# Varying a nanobody against a Rhodococcus iron-sulfur protein

A methionine, with its flexible, nonpolar side chain, sat on a strand near the N-terminus of the target, a 2Fe-2S cluster-binding protein from Rhodococcus. That methionine and the surrounding strands and loops formed the site for a designed nanobody. All structures and binding effects described here were computed and are not experimental observations.

Target sequence: MTIINYMAQDGSNHSVRLSDGESLMRGALRAGVPGMVAECGGDLTCGTCHVYISEDWLDRAGTRTGDEEELLDLMEDVRNVSRLACQITVRDDMEGLTVVVANNE

Starting nanobody sequence: QVQLQESGGGLVQPGGSLRLSCAASGSIFSDNVMGWYRQVPGKERELVATISSSGITNFADSARGRFTISRGNAKNTVYLQMNNLKPEDTAVYYCWSFDRRGNFRSTWGQGTQVTVSS

Backbone model:
């Protein structure tokens, strides 16, 4: 079990305990984190699970997949720290990882 | 540039109280999320409490009900009131500031030791 911190657009912080193998998108949806829309449910046909990774954690969040990169290239407000939360599977070394939920609504 | 300075740590008996203060530099404080983390040697820093610029708070399960967090509008200061302290609260407590809109960076204070010992 690993705690992930989701920071919503209003600045509220939501600490959610995720099981091994759970995506950051699934954890946020289960916990009702504001702004995690995830319209396509992780199928990479939408961009509504967009998050920004805290710079402190960027090296531990993994890298974009090719399909993730292609979808992000079509989106607005993408930064170097942007990821799609459905593409990030929680690991033990991510304890306390902080993400900002993008404006997905 | 944001700089953070903690004060208020010390030695206290179980059941006691401490109030930690954090002075933050600059006008950036009003926009950042502020908070406190703690660290026991050999472990990662863990979140204790956060407070948004609009006053929305969040607490770790271990702190909920015993700790409160507040921020001063005019003083660039964040406070952590810790009541009913337990030996497992012994740690170095770090003030934390996070730029959620600009560069997504954390700023950390130097830490203040809290020791809860019978």
């Amino acid at each position: 079990m690993t705690i992930i911190n989701y920071m919503a657009q209003d600045g509220s912080n939501h600490s959610v305990r995720l099981s091994d193998g759970e995506s950051l998108m699934r954890g946020a949806l289960r916990a009702g984190v504001p702004g995690m829309v995830a319209e396509c449910g992780g199928d990479l046909t939408c961009g509504t699970c967009h998050v920004y990774i805290s710079e402190d954690w960027l090296d531990r969040a993994g890298t974009r997949t090719g399909d993730e990169e292609e979808l992000l290239d079509l989106m607005e407000d993408v930064r170097n720290v942007s990821r799609l939360a459905c593409q990030i599977t929680v690991r033990d070394d991510m304890e306390g990882l902080t993400v900002v939920v993008a404006n997905n609504e | 540039q944001v700089q953070l300075q903690e004060s208020g740590g010390g030695l206290v008996q179980p059941g006691g109280s401490l109030r930690l203060s954090c002075a933050a530099s600059g006008s950036i404080f009003s926009d950042n999320v502020m908070g406190w983390y703690r660290q026991v040697p050999g472990k990662e820093r863990e979140l204790v409490a956060t407070i948004s610029s609009s006053g929305i708070t969040n607490f770790a399960d271990s702190a909920r009900g015993r700790f409160t967090i507040s921020r001063g509008n005019a003083k660039n200061t964040v406070y952590l009131q810790m009541n009913n302290l337990k030996p497992e609260d012994t740690a170095v407590y770090y003030c934390w500031s996070f730029d959620r809109r600009g560069n997504f960076r954390s700023t950390w204070g130097q830490g203040t030791q809290v020791t809860v010992s019978s």

Residues are numbered sequentially along each chain, with no antibody numbering scheme. Initially, the nanobody's CDR2 loop lay along target Gly11 to Ser15, while CDR3 reached from target Met7 to the region around Tyr52, Glu55 and Arg79. Each variant carried one replacement in the nanobody and was compared with the reference, the highest-ranking design up to that point.

## 1. N58T

N58T, in CDR2, was predicted to improve binding. Asn58 had hydrogen-bonded to target Ser15 and to the backbone of target Asn13, whereas threonine simply rested against Asn13. The compact side chain may have fitted this strand more comfortably, even without those bonds. This variant became the reference.

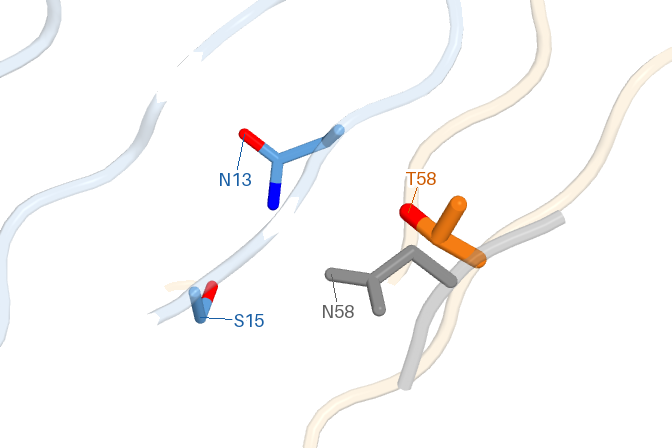
N58T is shown beside target Asn13 and Ser15, with the old side chain in gray, the new one in orange and target residues in blue. Only one of the repeated predictions is pictured each time, with dashes for its possible hydrogen bonds; only those that persist from model to model count as bonds in the text.

## 2. T50S

With T50S, also in CDR2, the design ranked far lower. Both threonine and serine only grazed target Asn13, and binder Thr58 even gained a hydrogen bond to the Asn13 backbone. The contacts did not explain the drop, though the missing methyl group may have mattered within the nanobody itself.

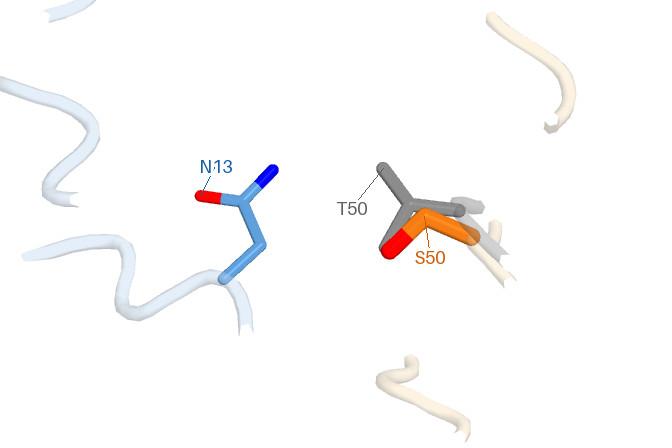
T50S is shown near target Asn13.

## 3. F98L

The CDR3 replacement F98L was predicted to be strongly deleterious. Phe98 had lain against target Met7, Ser54 and Val100, of which leucine reached only Met7. Binder Arg100 also lost contact with target Met7 and Gly11, although binder Asn103 now met target Val81. Leucine was probably too small to span the surface covered by the ring.

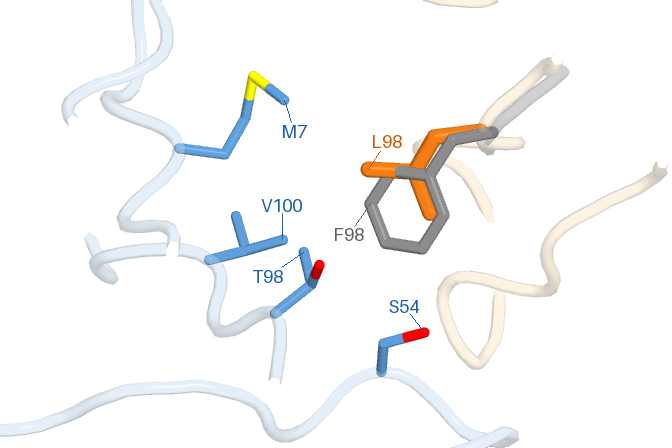
F98L is shown with target Met7, Ser54, Thr98 and Val100.

## 4. I56F

I56F, in CDR2, was predicted to impair binding severely. In the reference, Ile56 touched target Asp10 and Ser12, but phenylalanine retained only Ser12. A flat ring apparently suited this bend in the target chain less well than a branched aliphatic side chain.

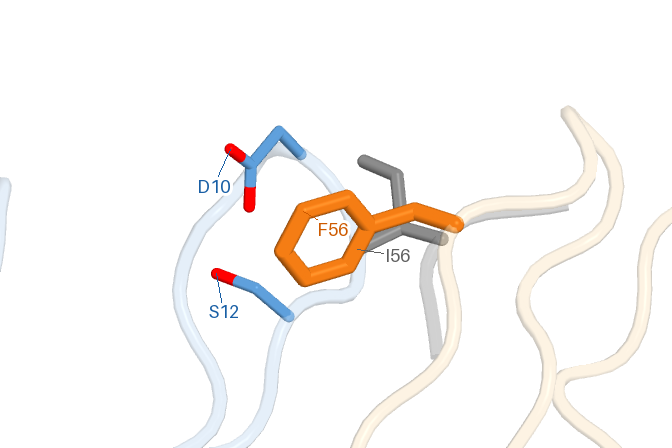
I56F is shown beside target Asp10 and Ser12.

## 5. F104Y

The CDR3 variant F104Y ranked lower. Like phenylalanine, tyrosine nestled against target Tyr52, Arg79, Val81 and Val100 and made a main-chain hydrogen bond with target Glu55. These unchanged contacts offered no explanation, but the added hydroxyl may have been costly to bury without a partner.

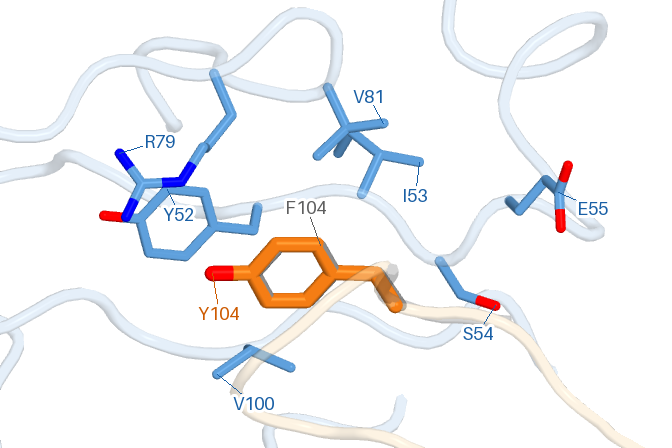
F104Y is shown among target Tyr52, Ile53, Ser54, Glu55, Arg79, Val81 and Val100.

## 6. F98N

F98N was predicted to be highly deleterious. The complex could not be modelled reliably, so the new contacts were unknown. A short, polar amide was presumably a poor substitute for the ring that had covered target Met7, Ser54 and Val100.

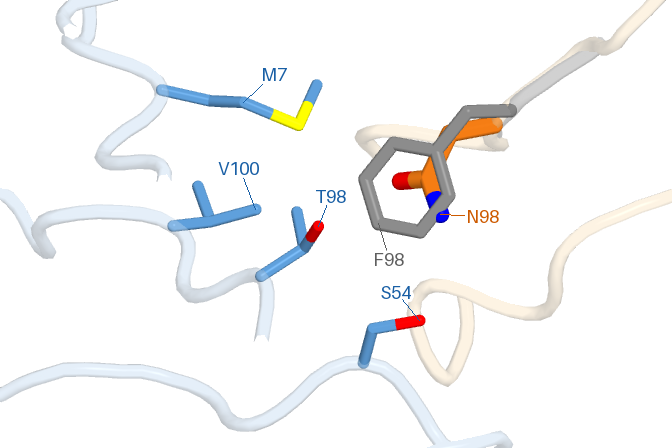
The F98N position is shown with target Met7, Ser54, Thr98 and Val100.

## 7. R100Q

Binding was predicted to suffer with R100Q, in CDR3. Arginine had stretched across target Met7 and Gly11 and hydrogen-bonded to the backbone of target Gln9. Glutamine instead bonded to the backbone of target Ala8 and touched target Val100. Trading one hydrogen bond for another apparently did not make up for leaving Met7 and Gly11.

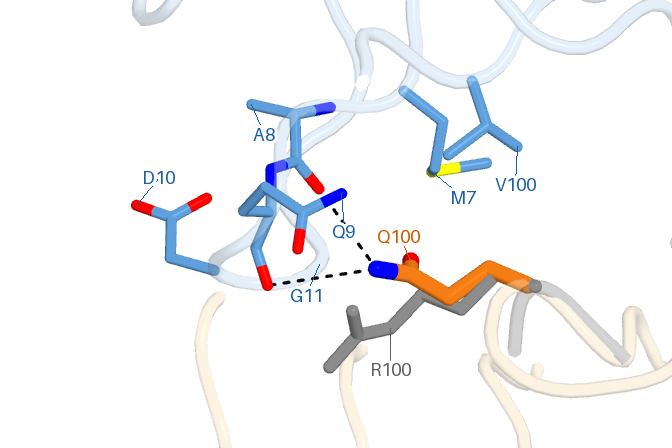
R100Q is shown with target Met7, Ala8, Gln9, Asp10, Gly11 and Val100.

## 8. F104W

F104W ranked far below the reference, and no trustworthy arrangement of the complex emerged. Tryptophan's larger ring system may have overfilled the space that phenylalanine occupied between target Tyr52, Arg79, Val81 and Val100.

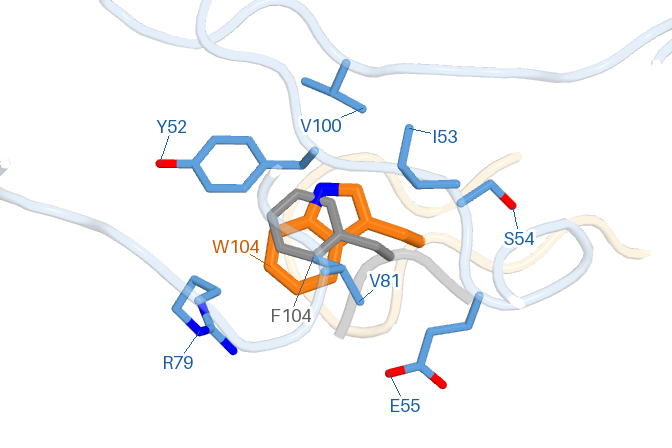
The F104W position is shown with target Tyr52, Ile53, Ser54, Glu55, Arg79, Val81 and Val100.

## 9. F98H

F98H was predicted to impair binding greatly. Histidine preserved the contacts with target Met7 and Ser54 but lost target Val100. Together with the leucine and asparagine variants, this suggested that the position needed both the reach and the nonpolar character of phenylalanine.

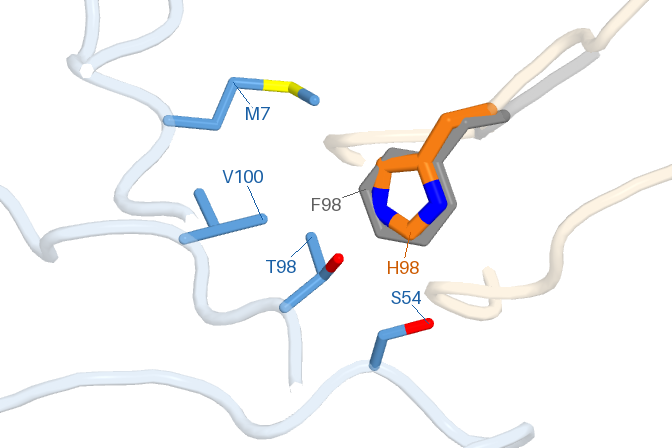
F98H is shown with target Met7, Ser54, Thr98 and Val100.

## 10. G102S

G102S, in CDR3, was predicted to be neutral. Glycine and serine both hydrogen-bonded to target Arg79 through their backbone, an interaction that needs no particular side chain. Serine added no new contact, and the reference kept glycine.

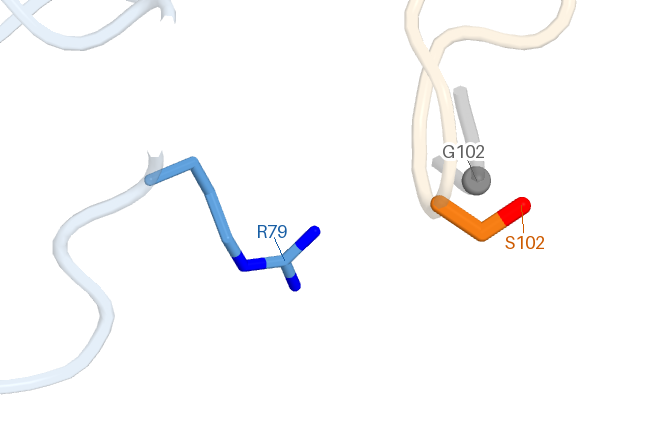
G102S is shown beside target Arg79.

## 11. I56H

I56H placed the design far lower in the ranking. Histidine stayed against target Ser12 but lost target Asp10, just as phenylalanine had. Because a polar ring and a nonpolar ring fared alike, shape seemed a likelier cause than polarity.

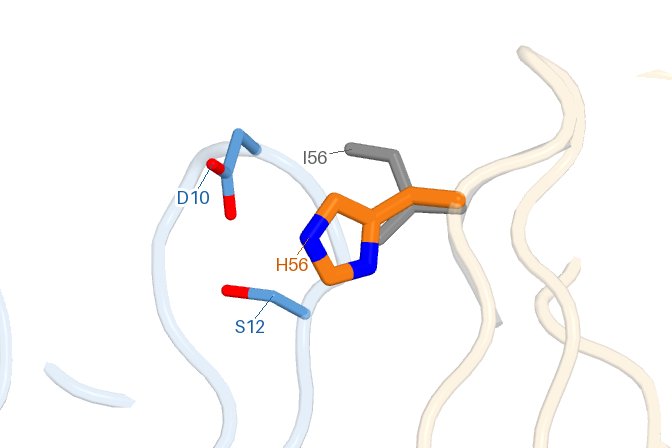
I56H is shown beside target Asp10 and Ser12.

## 12. F104L

F104L was predicted to be deleterious. Leucine kept target Tyr52 and Val100 and the main-chain bond with Glu55, but no longer reached Arg79 or Val81. New hydrogen bonds formed from its backbone to target Ser54 and from the backbone of binder Ser106 to target Asp56. They apparently did not compensate for a looser fit of this side chain.

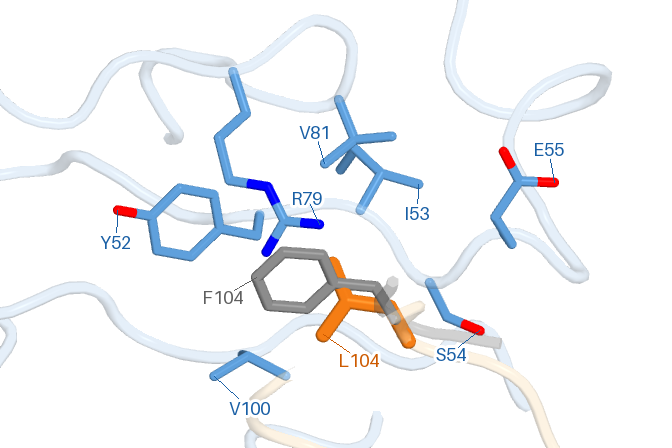
F104L is shown among target Tyr52, Ile53, Ser54, Glu55, Arg79, Val81 and Val100.

## 13. T58I

For T58I, the prediction was a large loss of binding. Threonine had rested against target Asn13, but with isoleucine the placement of the nanobody was uncertain. Both residues branch at the beta carbon, so branching alone was not enough, and threonine's smaller size or its hydroxyl probably mattered.

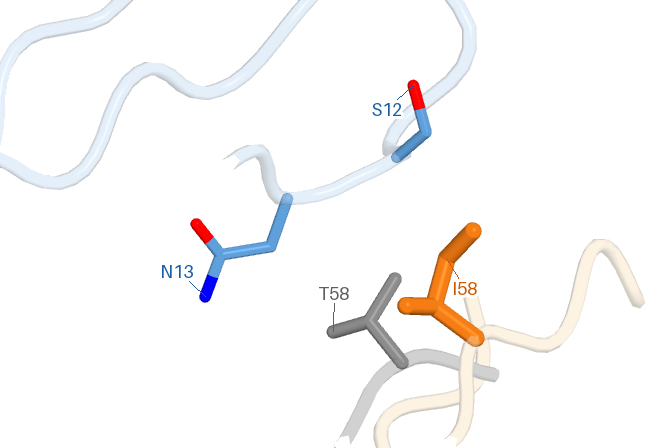
The T58I position is shown with target Ser12 and Asn13.

## 14. R100M

R100M was predicted to be beneficial. Methionine kept arginine's contacts with target Met7 and Gly11 and also lay against target Gln9 and Val100. The hydrogen bond to the Gln9 backbone passed to binder Arg101, and binder Trp96 came into contact with Met7. Since glutamine had ranked lower, removing the charge was unlikely to be the whole explanation: a flexible, nonpolar chain seemed to suit this patch. The variant became the reference, carrying N58T+R100M.

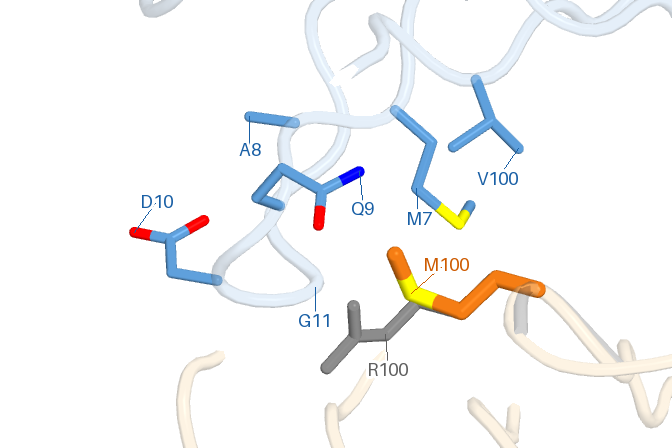
R100M is shown with target Met7, Ala8, Gln9, Asp10, Gly11 and Val100.

## 15. S106E

The design ranked lower with S106E, in CDR3. Serine had hydrogen-bonded to target Asp56. Glutamate bonded to Asp56 through its backbone and added hydrogen bonds to target Trp57 and Thr98, but brought its negative charge close to that of Asp56. Repulsion may have outweighed the new bonds, and binder Leu47 also lost its contact with target Asn13.

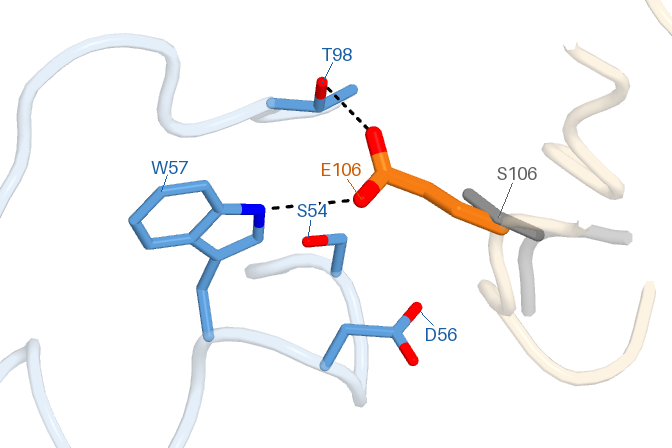
S106E is shown with target Ser54, Asp56, Trp57 and Thr98.

## 16. N103G

N103G, in CDR3, was predicted to impair binding. Neither residue did more than brush target Glu55, but other contacts shifted. Binder Phe98 lost target Met7, binder Arg101 lost its bond to the Gln9 backbone, and binder Arg105 no longer lay snugly against Glu55, while binder Val33 gained target Gly11. Glycine's flexibility may have unsettled the loop.

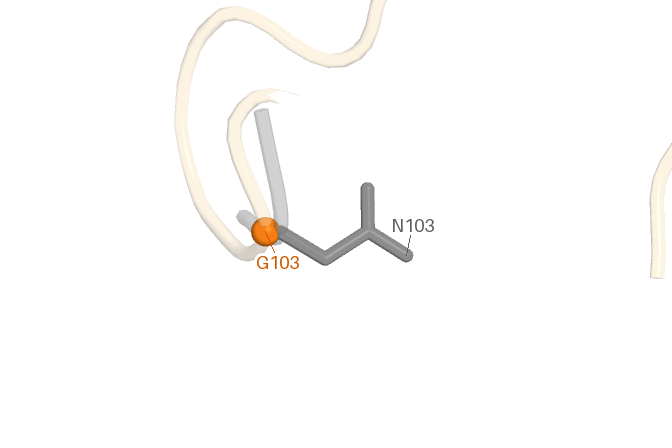
N103G is shown alone, with no target residue near enough to be drawn.

## 17. F104P

F104P left predicted binding about the same. Proline kept target Tyr52, Val100 and the main-chain bond with Glu55, and exchanged Arg79 and Val81 for Ser54. Binder Asn103 settled against Glu55 with a hydrogen bond and binder Val33 touched target Gly11, while binder Arg101 lost its bond to Gln9. Proline's rigidity and these new contacts may have offset losses that leucine could not. The reference kept phenylalanine.

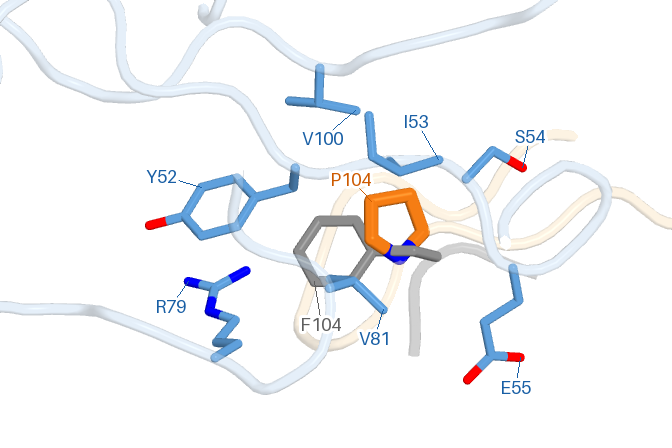
F104P is shown among target Tyr52, Ile53, Ser54, Glu55, Arg79, Val81 and Val100.

## The resulting design

The best design overall was N58T+R100M. It ranked far higher than the starting nanobody, and its interface was modelled with confidence.

Final nanobody sequence: QVQLQESGGGLVQPGGSLRLSCAASGSIFSDNVMGWYRQVPGKERELVATISSSGITTFADSARGRFTISRGNAKNTVYLQMNNLKPEDTAVYYCWSFDMRGNFRSTWGQGTQVTVSS

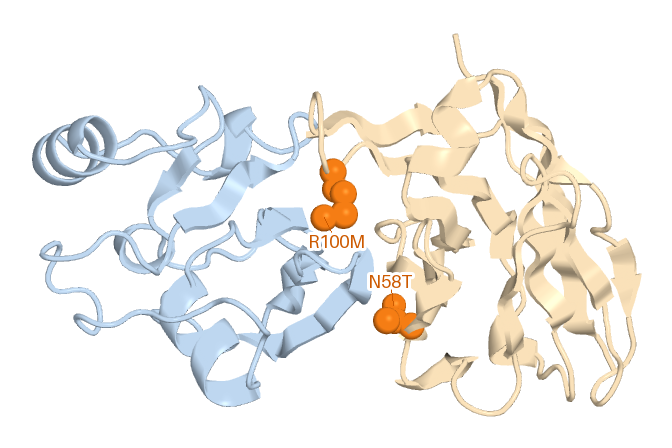
The whole final complex is shown with the target in pale blue, the nanobody in pale orange and the side chains that differ from the start as orange spheres.

## What the predictions favored at this site

The predictions favored nonpolar coverage of target Met7 and Val100. Binder Phe98 and Met100 touched both, with Val33 and Trp96 also meeting Met7. Position 98 needed its large hydrophobic ring, as smaller or more polar residues ranked far lower, and position 100 did best with methionine. At binder position 104, phenylalanine suited the surface around target Tyr52. Proline was a comparable alternative, whereas tyrosine, leucine and especially tryptophan were disfavored.

In CDR2, the preference was for compact, branched side chains: isoleucine at 56 against target Asp10 and Ser12, and threonine at 58 against target Ser12 and Asn13. Rings at 56 and isoleucine at 58 were changes to avoid.

Polar contacts completed the modelled interface, with binder Arg101 bonding to the target Gln9 backbone, the Gly102 backbone to target Arg79, and Ser106 to target Asp56, while Arg105 formed a salt bridge with target Glu55. Position 102 tolerated serine, but a negative charge at 106 was disfavored. Extra hydrogen bonds did not reliably raise the ranking, and the predictions favored keeping binder Thr50 and Asn103 even though they scarcely met the target.